# A nanobody against bacterial arsenate reductase: position-by-position notes

## The sequences

Target, a bacterial arsenate reductase: MSEFQIYHNPRCSKSRATLALLQEHGVEPEVIPYLEQPLSAAALKRLLKKLAVPASALIRRGEPEFKAAGLHAASSEAELLAAMAAHPKLMERPVVARGERAVIGRPPENVLALLD

Starting nanobody (VHH): QVQLVESGGGLVQAGGSLRLSCAASGFISSSAYFHWYRQAPGKEREWVAAISGSSGSTHYADSVKGRFTISRDNAKNTVYLQMNSLKPEDTAVYYCNVFGFPTRRSSESYWGQGTQVTVSS

## The target surface and the starting contacts

Arsenate reductase converts arsenate to arsenite. The nanobody sits on a mixed surface of the enzyme. A helix carrying Glu109, Asn110, Leu112 and Ala113 runs through the middle. Beside it lies a strand with Arg101, Ala102 and Val103. His25 belongs to another helix, Ala52 to a loop, and Asp116 to the loop that follows the central helix.

In the starting nanobody, CDR1 Tyr33 rests on Leu112, Ala113 and Asp116, and hydrogen-bonds to Asp116. Two CDR2 serines, Ser52 and Ser54, also hydrogen-bond to Asp116, while His59 reaches His25 and Leu112. In CDR3, Phe99 packs against Val103, Asn110 and Ala113, and Phe101 covers Arg101, Val103, Ala113 and Leu114.

Every structure and ranking here is a computed estimate of interface quality; no experiment stands behind any of them.

## CDR2 serines and CDR3 phenylalanines

The first mutant combines S52N and F99Y. It ranks lower than the parent sequence, which stays in place. In the parent sequence, Ser52 hydrogen-bonds to target Asp116 and Phe99 packs on Val103, Asn110 and Ala113. The model finds no reliable placement for the mutant, so its new contacts can't be read. Tyrosine's extra hydroxyl may sit poorly in a largely nonpolar spot, but the two mutations aren't separated.

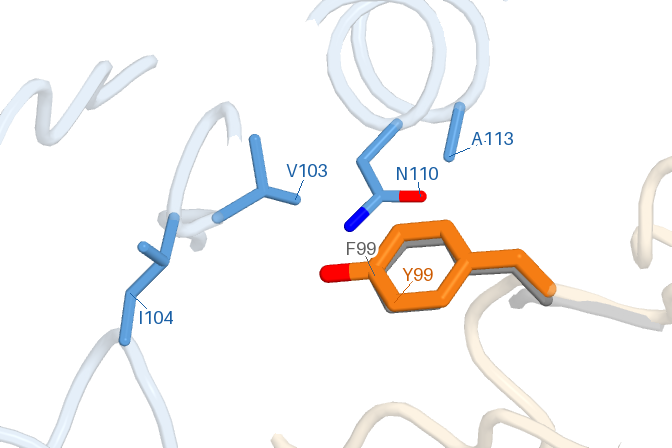
F99Y, with the old side chain in gray, the new one in orange, and target residues Val103, Ile104, Asn110 and Ala113 in blue. Dashes in these pictures mark polar contacts in a single prediction; the text follows the consensus of the predictions, so the two can differ.

S54E and F101D come together in another mutant. By the model it is far less likely to bind, and the parent sequence is kept. Ser54 had a hydrogen bond to Asp116, and Phe101 a broad nonpolar contact with Val103, Ala113 and Leu114 as well as Arg101. Both mutations add negative charge, one near an aspartate and one among nonpolar side chains, which probably disfavors this binding mode. No trustworthy pose emerges.

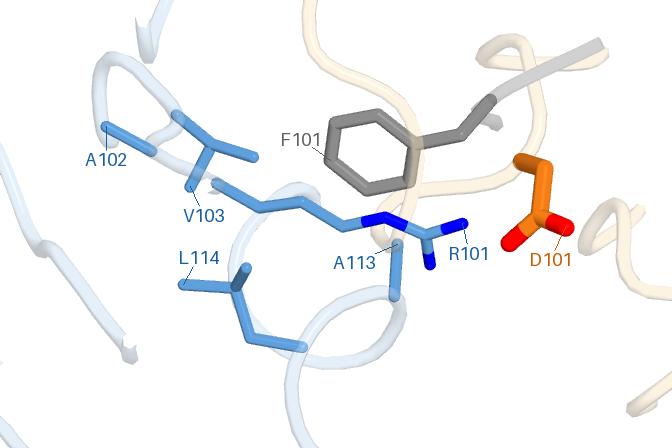
F101D laid onto the earlier design's pose, with target residues Arg101, Ala102, Val103, Ala113 and Leu114.

## Positions 33 and 57

This mutant carries Y33V and S57Y. It ranks far higher and becomes the new parent sequence. Val33 keeps the packing on Leu112 and Ala113 but gives up Tyr33's contacts with Asp116. Position 57, previously without steady contact, now places a tyrosine on His25 and Leu115. The whole pose shifts: His35 gains a hydrogen bond to Asn110, Ala50 meets Glu109, and Ser52 now packs on Leu112, while Phe101 loses Ala113 and Leu114. The added aromatic surface at 57 is a plausible contributor, though the pair can't be split.

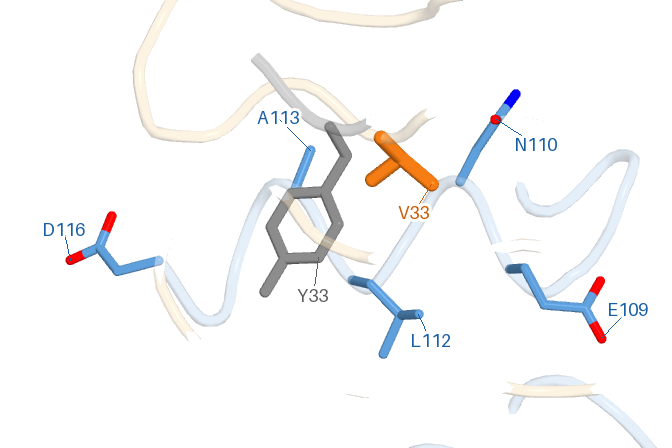
Y33V, with target residues Glu109, Asn110, Leu112, Ala113 and Asp116.

## The CDR1 edge facing Asp116

S31D is paired with F99E. The modelled interaction becomes much weaker, so the parent sequence stands. Ser31 only grazes Arg101, Ala113 and Asp116, whereas Phe99 is well packed on Val103, Asn110 and Ala113. Glutamate at 99 would put a charge against nonpolar Val103 and Ala113, a likely problem. The predicted pose is too uncertain to show what either new residue does.

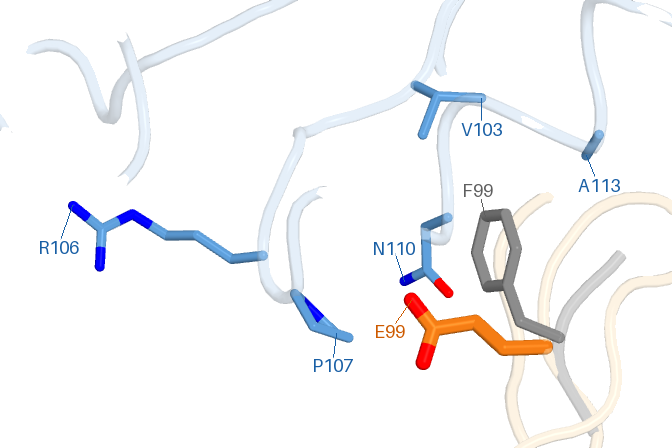
F99E laid onto the earlier design's pose, with target residues Val103, Arg106, Pro107, Asn110 and Ala113.

A different pair, S31K and S52D, ranks lower, and the parent sequence is retained. Lys31 makes only light contact with Ala113, Leu115 and Asp116; no salt bridge to Asp116 appears, despite the opposite charges. Asp52 still packs on Leu112, where a charged group is a poor match for a nonpolar partner. His35 trades Glu109 for Pro107, and Tyr57 gains a hydrogen bond to Glu24, evidently without enough benefit.

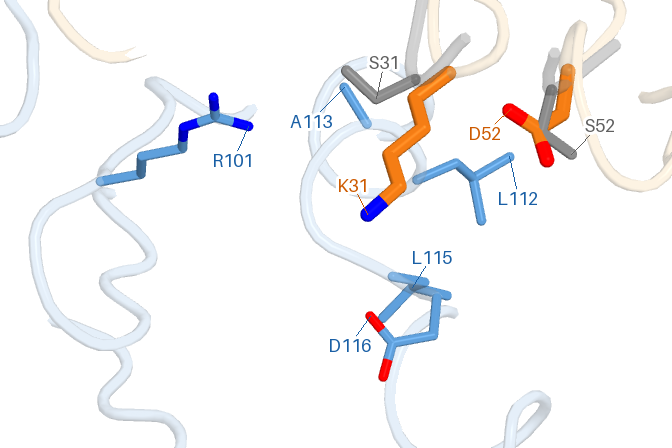
S31K and S52D, with target residues Arg101, Leu112, Ala113, Leu115 and Asp116.

## The helix face around Leu112

V33W and S54A are made together. The mutant is far less likely to bind, by the model, and isn't carried forward. Val33 packs on Leu112 and Ala113; Ser54 now has only a faint contact with Asp116. Tryptophan is much bulkier than valine and may not fit between the binder and the helix, but no dependable pose is available to check this.

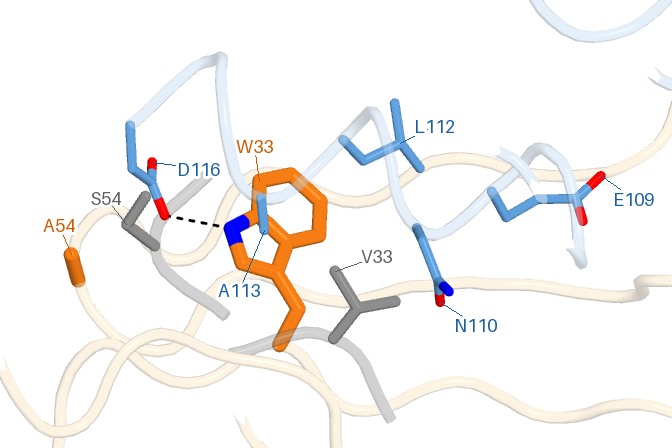
V33W and S54A, with target residues Glu109, Asn110, Leu112, Ala113 and Asp116.

V33A with Y57M also ranks far lower, leaving the parent sequence unchanged. Alanine offers less surface to Leu112 and Ala113 than valine, and methionine removes the aromatic ring that lies on His25 and Leu115. Either loss could matter. The model doesn't commit to a pose, so their shares remain unknown.

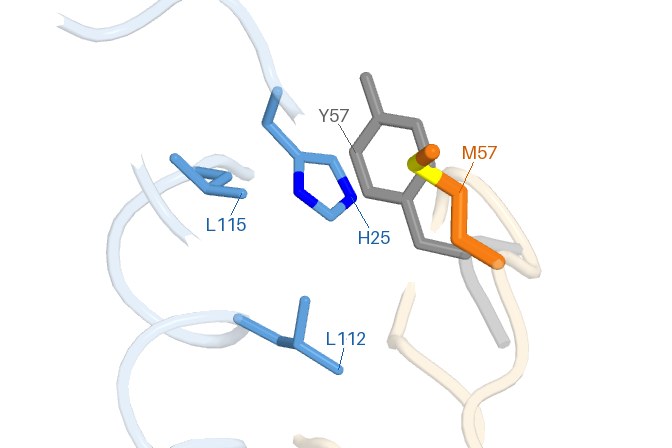
Y57M, with target residues His25, Leu112 and Leu115.

## The CDR3 tip near Ala52

R105N and S107I leave the ranking essentially unchanged, and the parent sequence is kept. Position 105 brushes Ala52 before and after. Ser107 lightly touches Leu51, Ala52 and Val53; Ile107 packs more firmly on Val53. Phe101 also regains Ala113 and Leu114, yet these extra contacts bring no clear predicted gain.

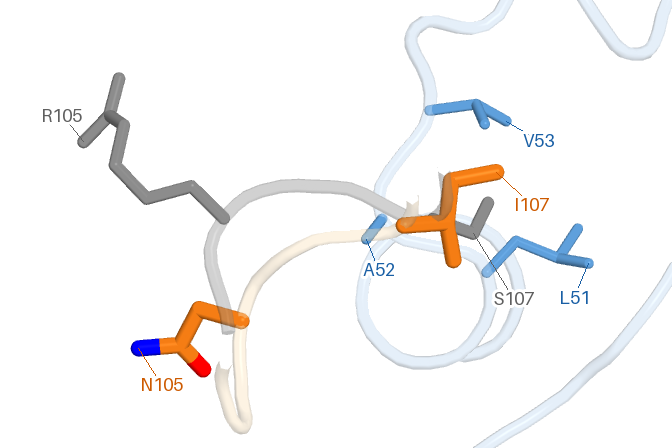
S107I and R105N, with target residues Leu51, Ala52 and Val53.

In the mutant with S54T and R104L, the modelled interaction is about as strong as before; the parent sequence stays. Thr54 touches Asp116 as lightly as Ser54 did. Leu104 loses arginine's slight contact with Ala52, suggesting that this contact contributes little.

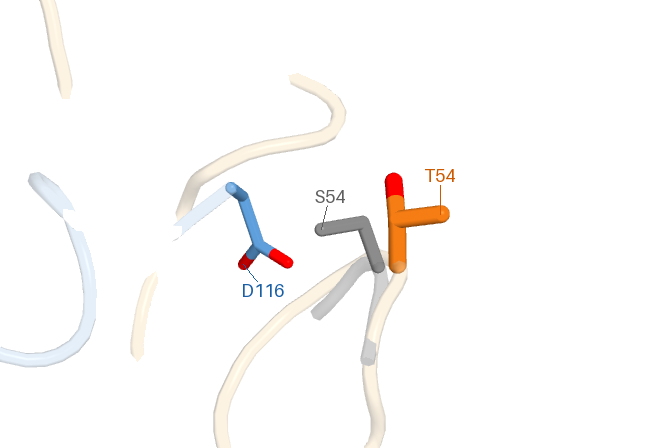
S54T, with target residue Asp116.

V33I and F101W give another near-tie, and neither is adopted. Ile33 holds the same Leu112 and Ala113 contacts as valine, its close nonpolar relative. Trp101 keeps Arg101 and Val103 and adds Ala113 and Leu114. Elsewhere, Ser52 leaves Leu112 and Phe99 leaves Ala113, which may offset the gain.

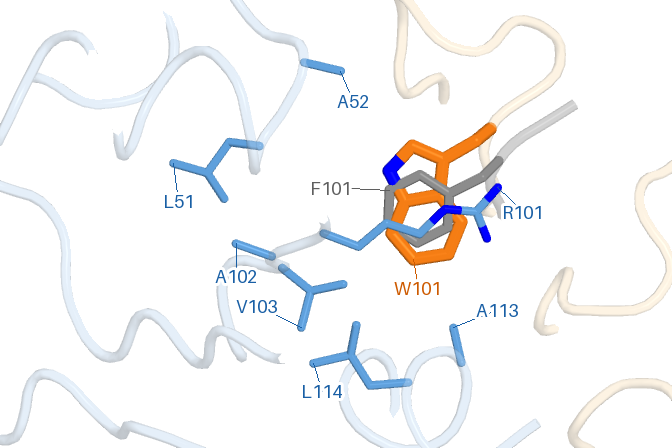
F101W, with target residues Leu51, Ala52, Arg101, Ala102, Val103, Ala113 and Leu114.

## CDR2 along Leu112, Leu115 and His25

S52M joins S106Y in this mutant. It ranks higher and becomes the parent sequence. Ser52 packs on Leu112 alone; Met52 covers Leu112 and Leu115, a sensible match of nonpolar groups. Tyr106 turns a light touch on Ala52 into real packing. The pose shifts too, bringing Ser31 into a hydrogen bond with Asp116 and Tyr57 onto Leu21, while His35 leaves Glu109. Credit belongs to the pair.

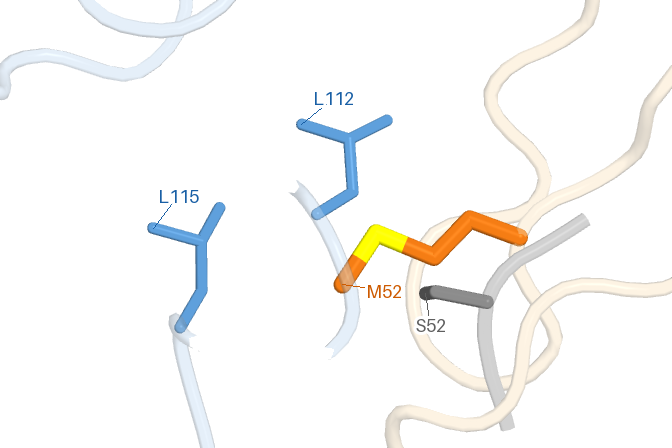
S52M, with target residues Leu112 and Leu115.

With S55K and H59Y, the mutant is more likely to bind, by the model, and both mutations are carried forward. His59 contacts only Glu109. Tyr59 keeps that packing, adds Leu21 and Leu112, and hydrogen-bonds to His25. Its larger ring, with a polar hydroxyl, suits this mixed patch. Tyr57 gives up Leu21 and Leu112 but remains on His25. Lys55 has no steady target contact, so any effect of its own is unexplained.

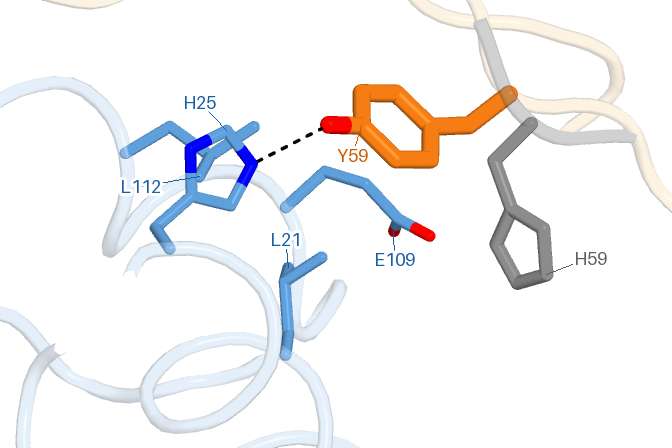
H59Y, with target residues Leu21, His25, Glu109 and Leu112.

Y57R and R105Y together rank far lower, and the parent sequence remains. On paper Arg57 looks well placed: it forms a salt bridge with Glu24, and both packs on and hydrogen-bonds to His25. Tyr105, however, exchanges arginine's light touches on Lys49, Glu100 and Arg101 for one on Ala52. Met52 also loses Leu115, and Tyr106 loses Ala52. These losses seem too small to account for so large a drop.

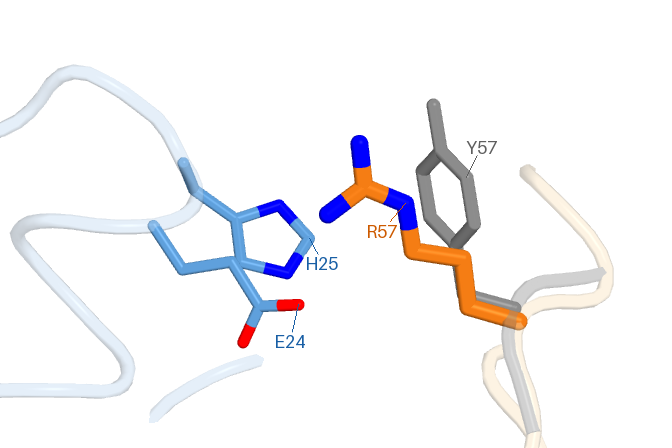
Y57R, with target residues Glu24 and His25.

## The nonpolar pocket and the Leu21 edge

V33N is tested with F99E. The modelled interaction gets much weaker, and the parent sequence is unchanged. Both original side chains pack against Ala113, with Val33 also on Leu112 and Phe99 also on Val103 and Asn110. The mutant swaps these nonpolar groups for a polar one and a charged one, a probable mismatch. Its pose can't be relied on.

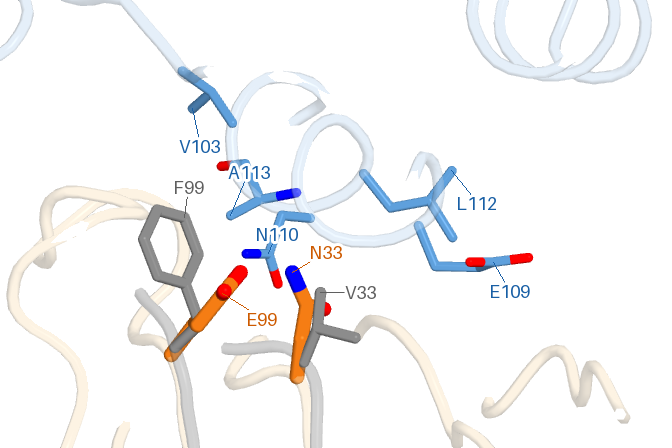
F99E and V33N laid onto the earlier design's pose, with target residues Val103, Glu109, Asn110, Leu112 and Ala113.

Y59I and R105W make a mutant that is far less likely to bind, by the model; the parent sequence is kept. Isoleucine could still offer nonpolar surface to Leu21 and Leu112, but it can't replace Tyr59's hydrogen bond to His25. That may be part of the reason, though R105W is a large change as well and the pose is unresolved.

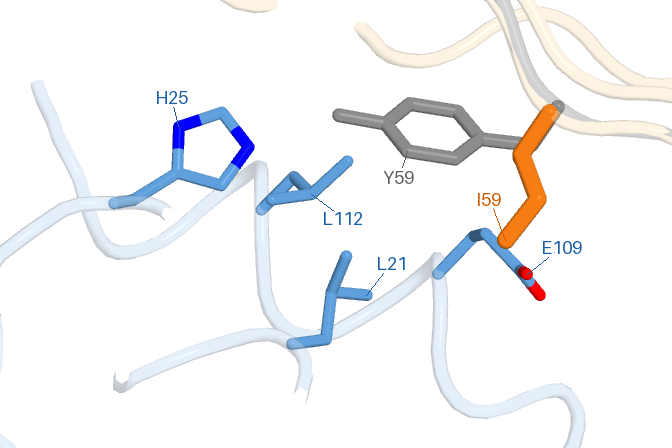
Y59I laid onto the earlier design's pose, with target residues Leu21, His25, Glu109 and Leu112.

## Around Asp116 and Asn110

S31W and F101Y rank far lower as a pair, so the parent sequence stays. The contacts suggest otherwise: Trp31 packs on Leu115 and Asp116 and hydrogen-bonds to Asp116, while Tyr101 keeps all of Phe101's packing and adds a hydrogen bond to the backbone of Ala102. Nothing in this list explains the fall.

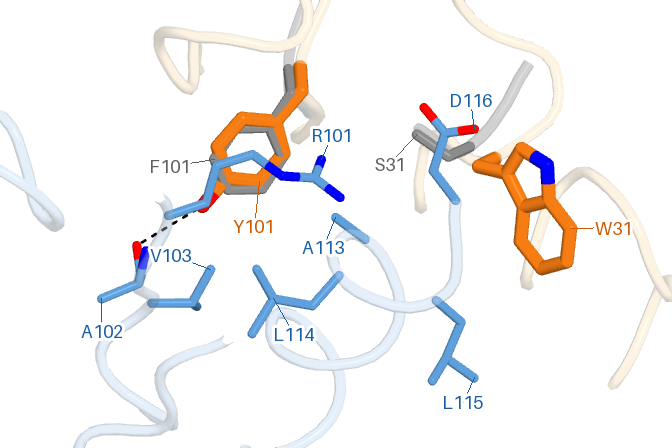
F101Y and S31W, with target residues Arg101, Ala102, Val103, Ala113, Leu114, Leu115 and Asp116.

S31N with Y57N ranks about level with the parent sequence, which is retained. Asn31 leaves Asp116 for light touches on Arg101 and Ala113, and Asn57 only skims His25. Met52 loses Leu115, but His35 regains Glu109. The interface apparently tolerates thinner contacts at 31 and 57.

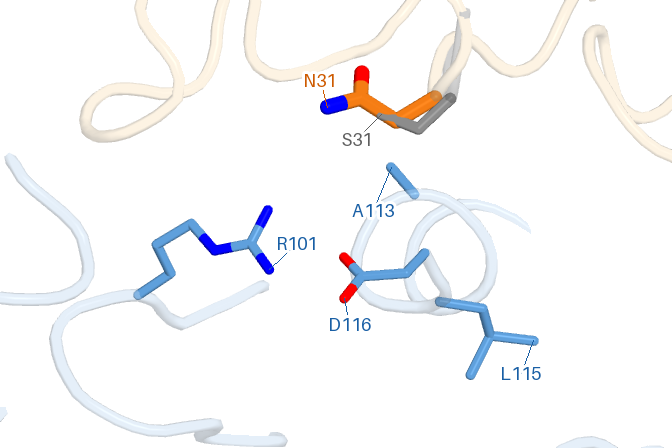
S31N, with target residues Arg101, Ala113, Leu115 and Asp116.

H35S and S107I produce a mutant that ranks far lower and isn't adopted. His35 hydrogen-bonds to Asn110, whereas Ser107 only brushes Leu51. Serine is smaller than histidine and may not reach Asn110. S107I is tolerated in an earlier parent sequence, which points toward H35S without proving it. No settled pose is predicted.

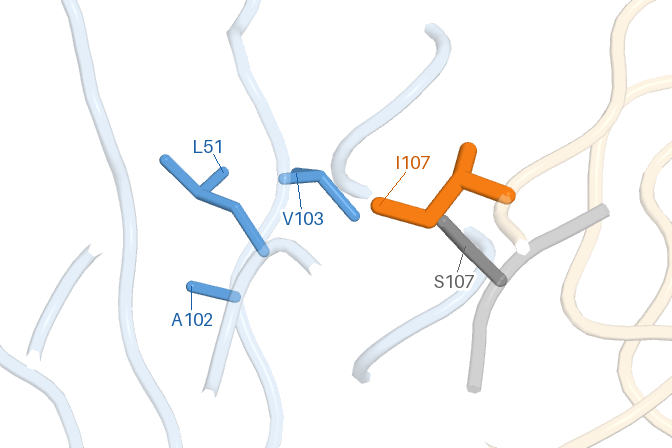
S107I, with target residues Leu51, Ala102 and Val103.

## The finished sequence

The overall best is the parent sequence that first carries S55K and H59Y. Relative to the start, it contains Y33V, S52M, S55K, S57Y, H59Y and S106Y, and it ranks far higher.

Final nanobody: QVQLVESGGGLVQAGGSLRLSCAASGFISSSAVFHWYRQAPGKEREWVAAIMGSKGYTYYADSVKGRFTISRDNAKNTVYLQMNSLKPEDTAVYYCNVFGFPTRRYSESYWGQGTQVTVSS

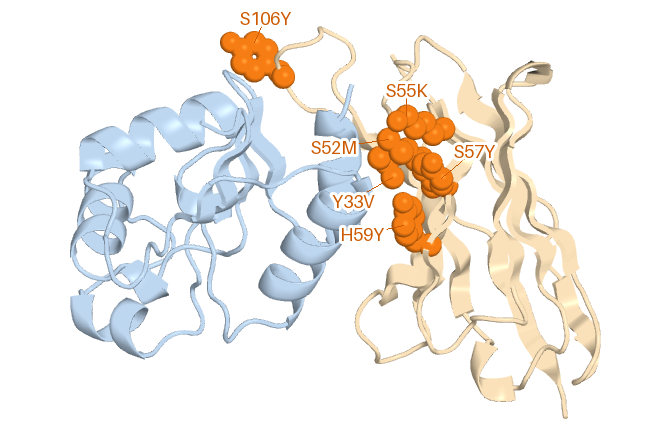
The whole final complex, with the target in pale blue, the binder in pale orange, and side chains that differ from the start as orange spheres.

## What this target wants from a binder

The predictions favor a nonpolar core over the central helix. At 33, valine or isoleucine suits Leu112 and Ala113; mutants with alanine, asparagine or tryptophan there rank far lower, always alongside a second mutation. Position 99 favors phenylalanine against Val103 and Ala113, and every mutant that changes it ranks lower. Position 101 accepts phenylalanine or tryptophan. Aspartate looks unsuitable there, and the poor result with tyrosine remains unexplained.

In CDR2, methionine at 52 gives Leu112 and Leu115 a nonpolar partner, while mutants with asparagine or aspartate rank lower. Tyrosine at 59 serves Leu21, Leu112 and His25 together. Tyrosine at 57 arrives with a large gain, yet asparagine is later tolerated, so its ring isn't strictly required. Histidine at 35 appears worth keeping for Asn110, and tyrosine at 106 can cover Ala52.

Near Asp116, small polar residues at 31 and 54 are the safer choice, and direct contact with that aspartate seems optional. The main thing to avoid is acidic side chains, whether beside Asp116 or against the nonpolar helix and strand: every mutant that adds one ranks lower. Extra contacts alone are a weak guide, since some mutants gain hydrogen bonds or a salt bridge and still fall far behind. Because all mutations are tested in pairs, these preferences are best treated as predictions to test one position at a time.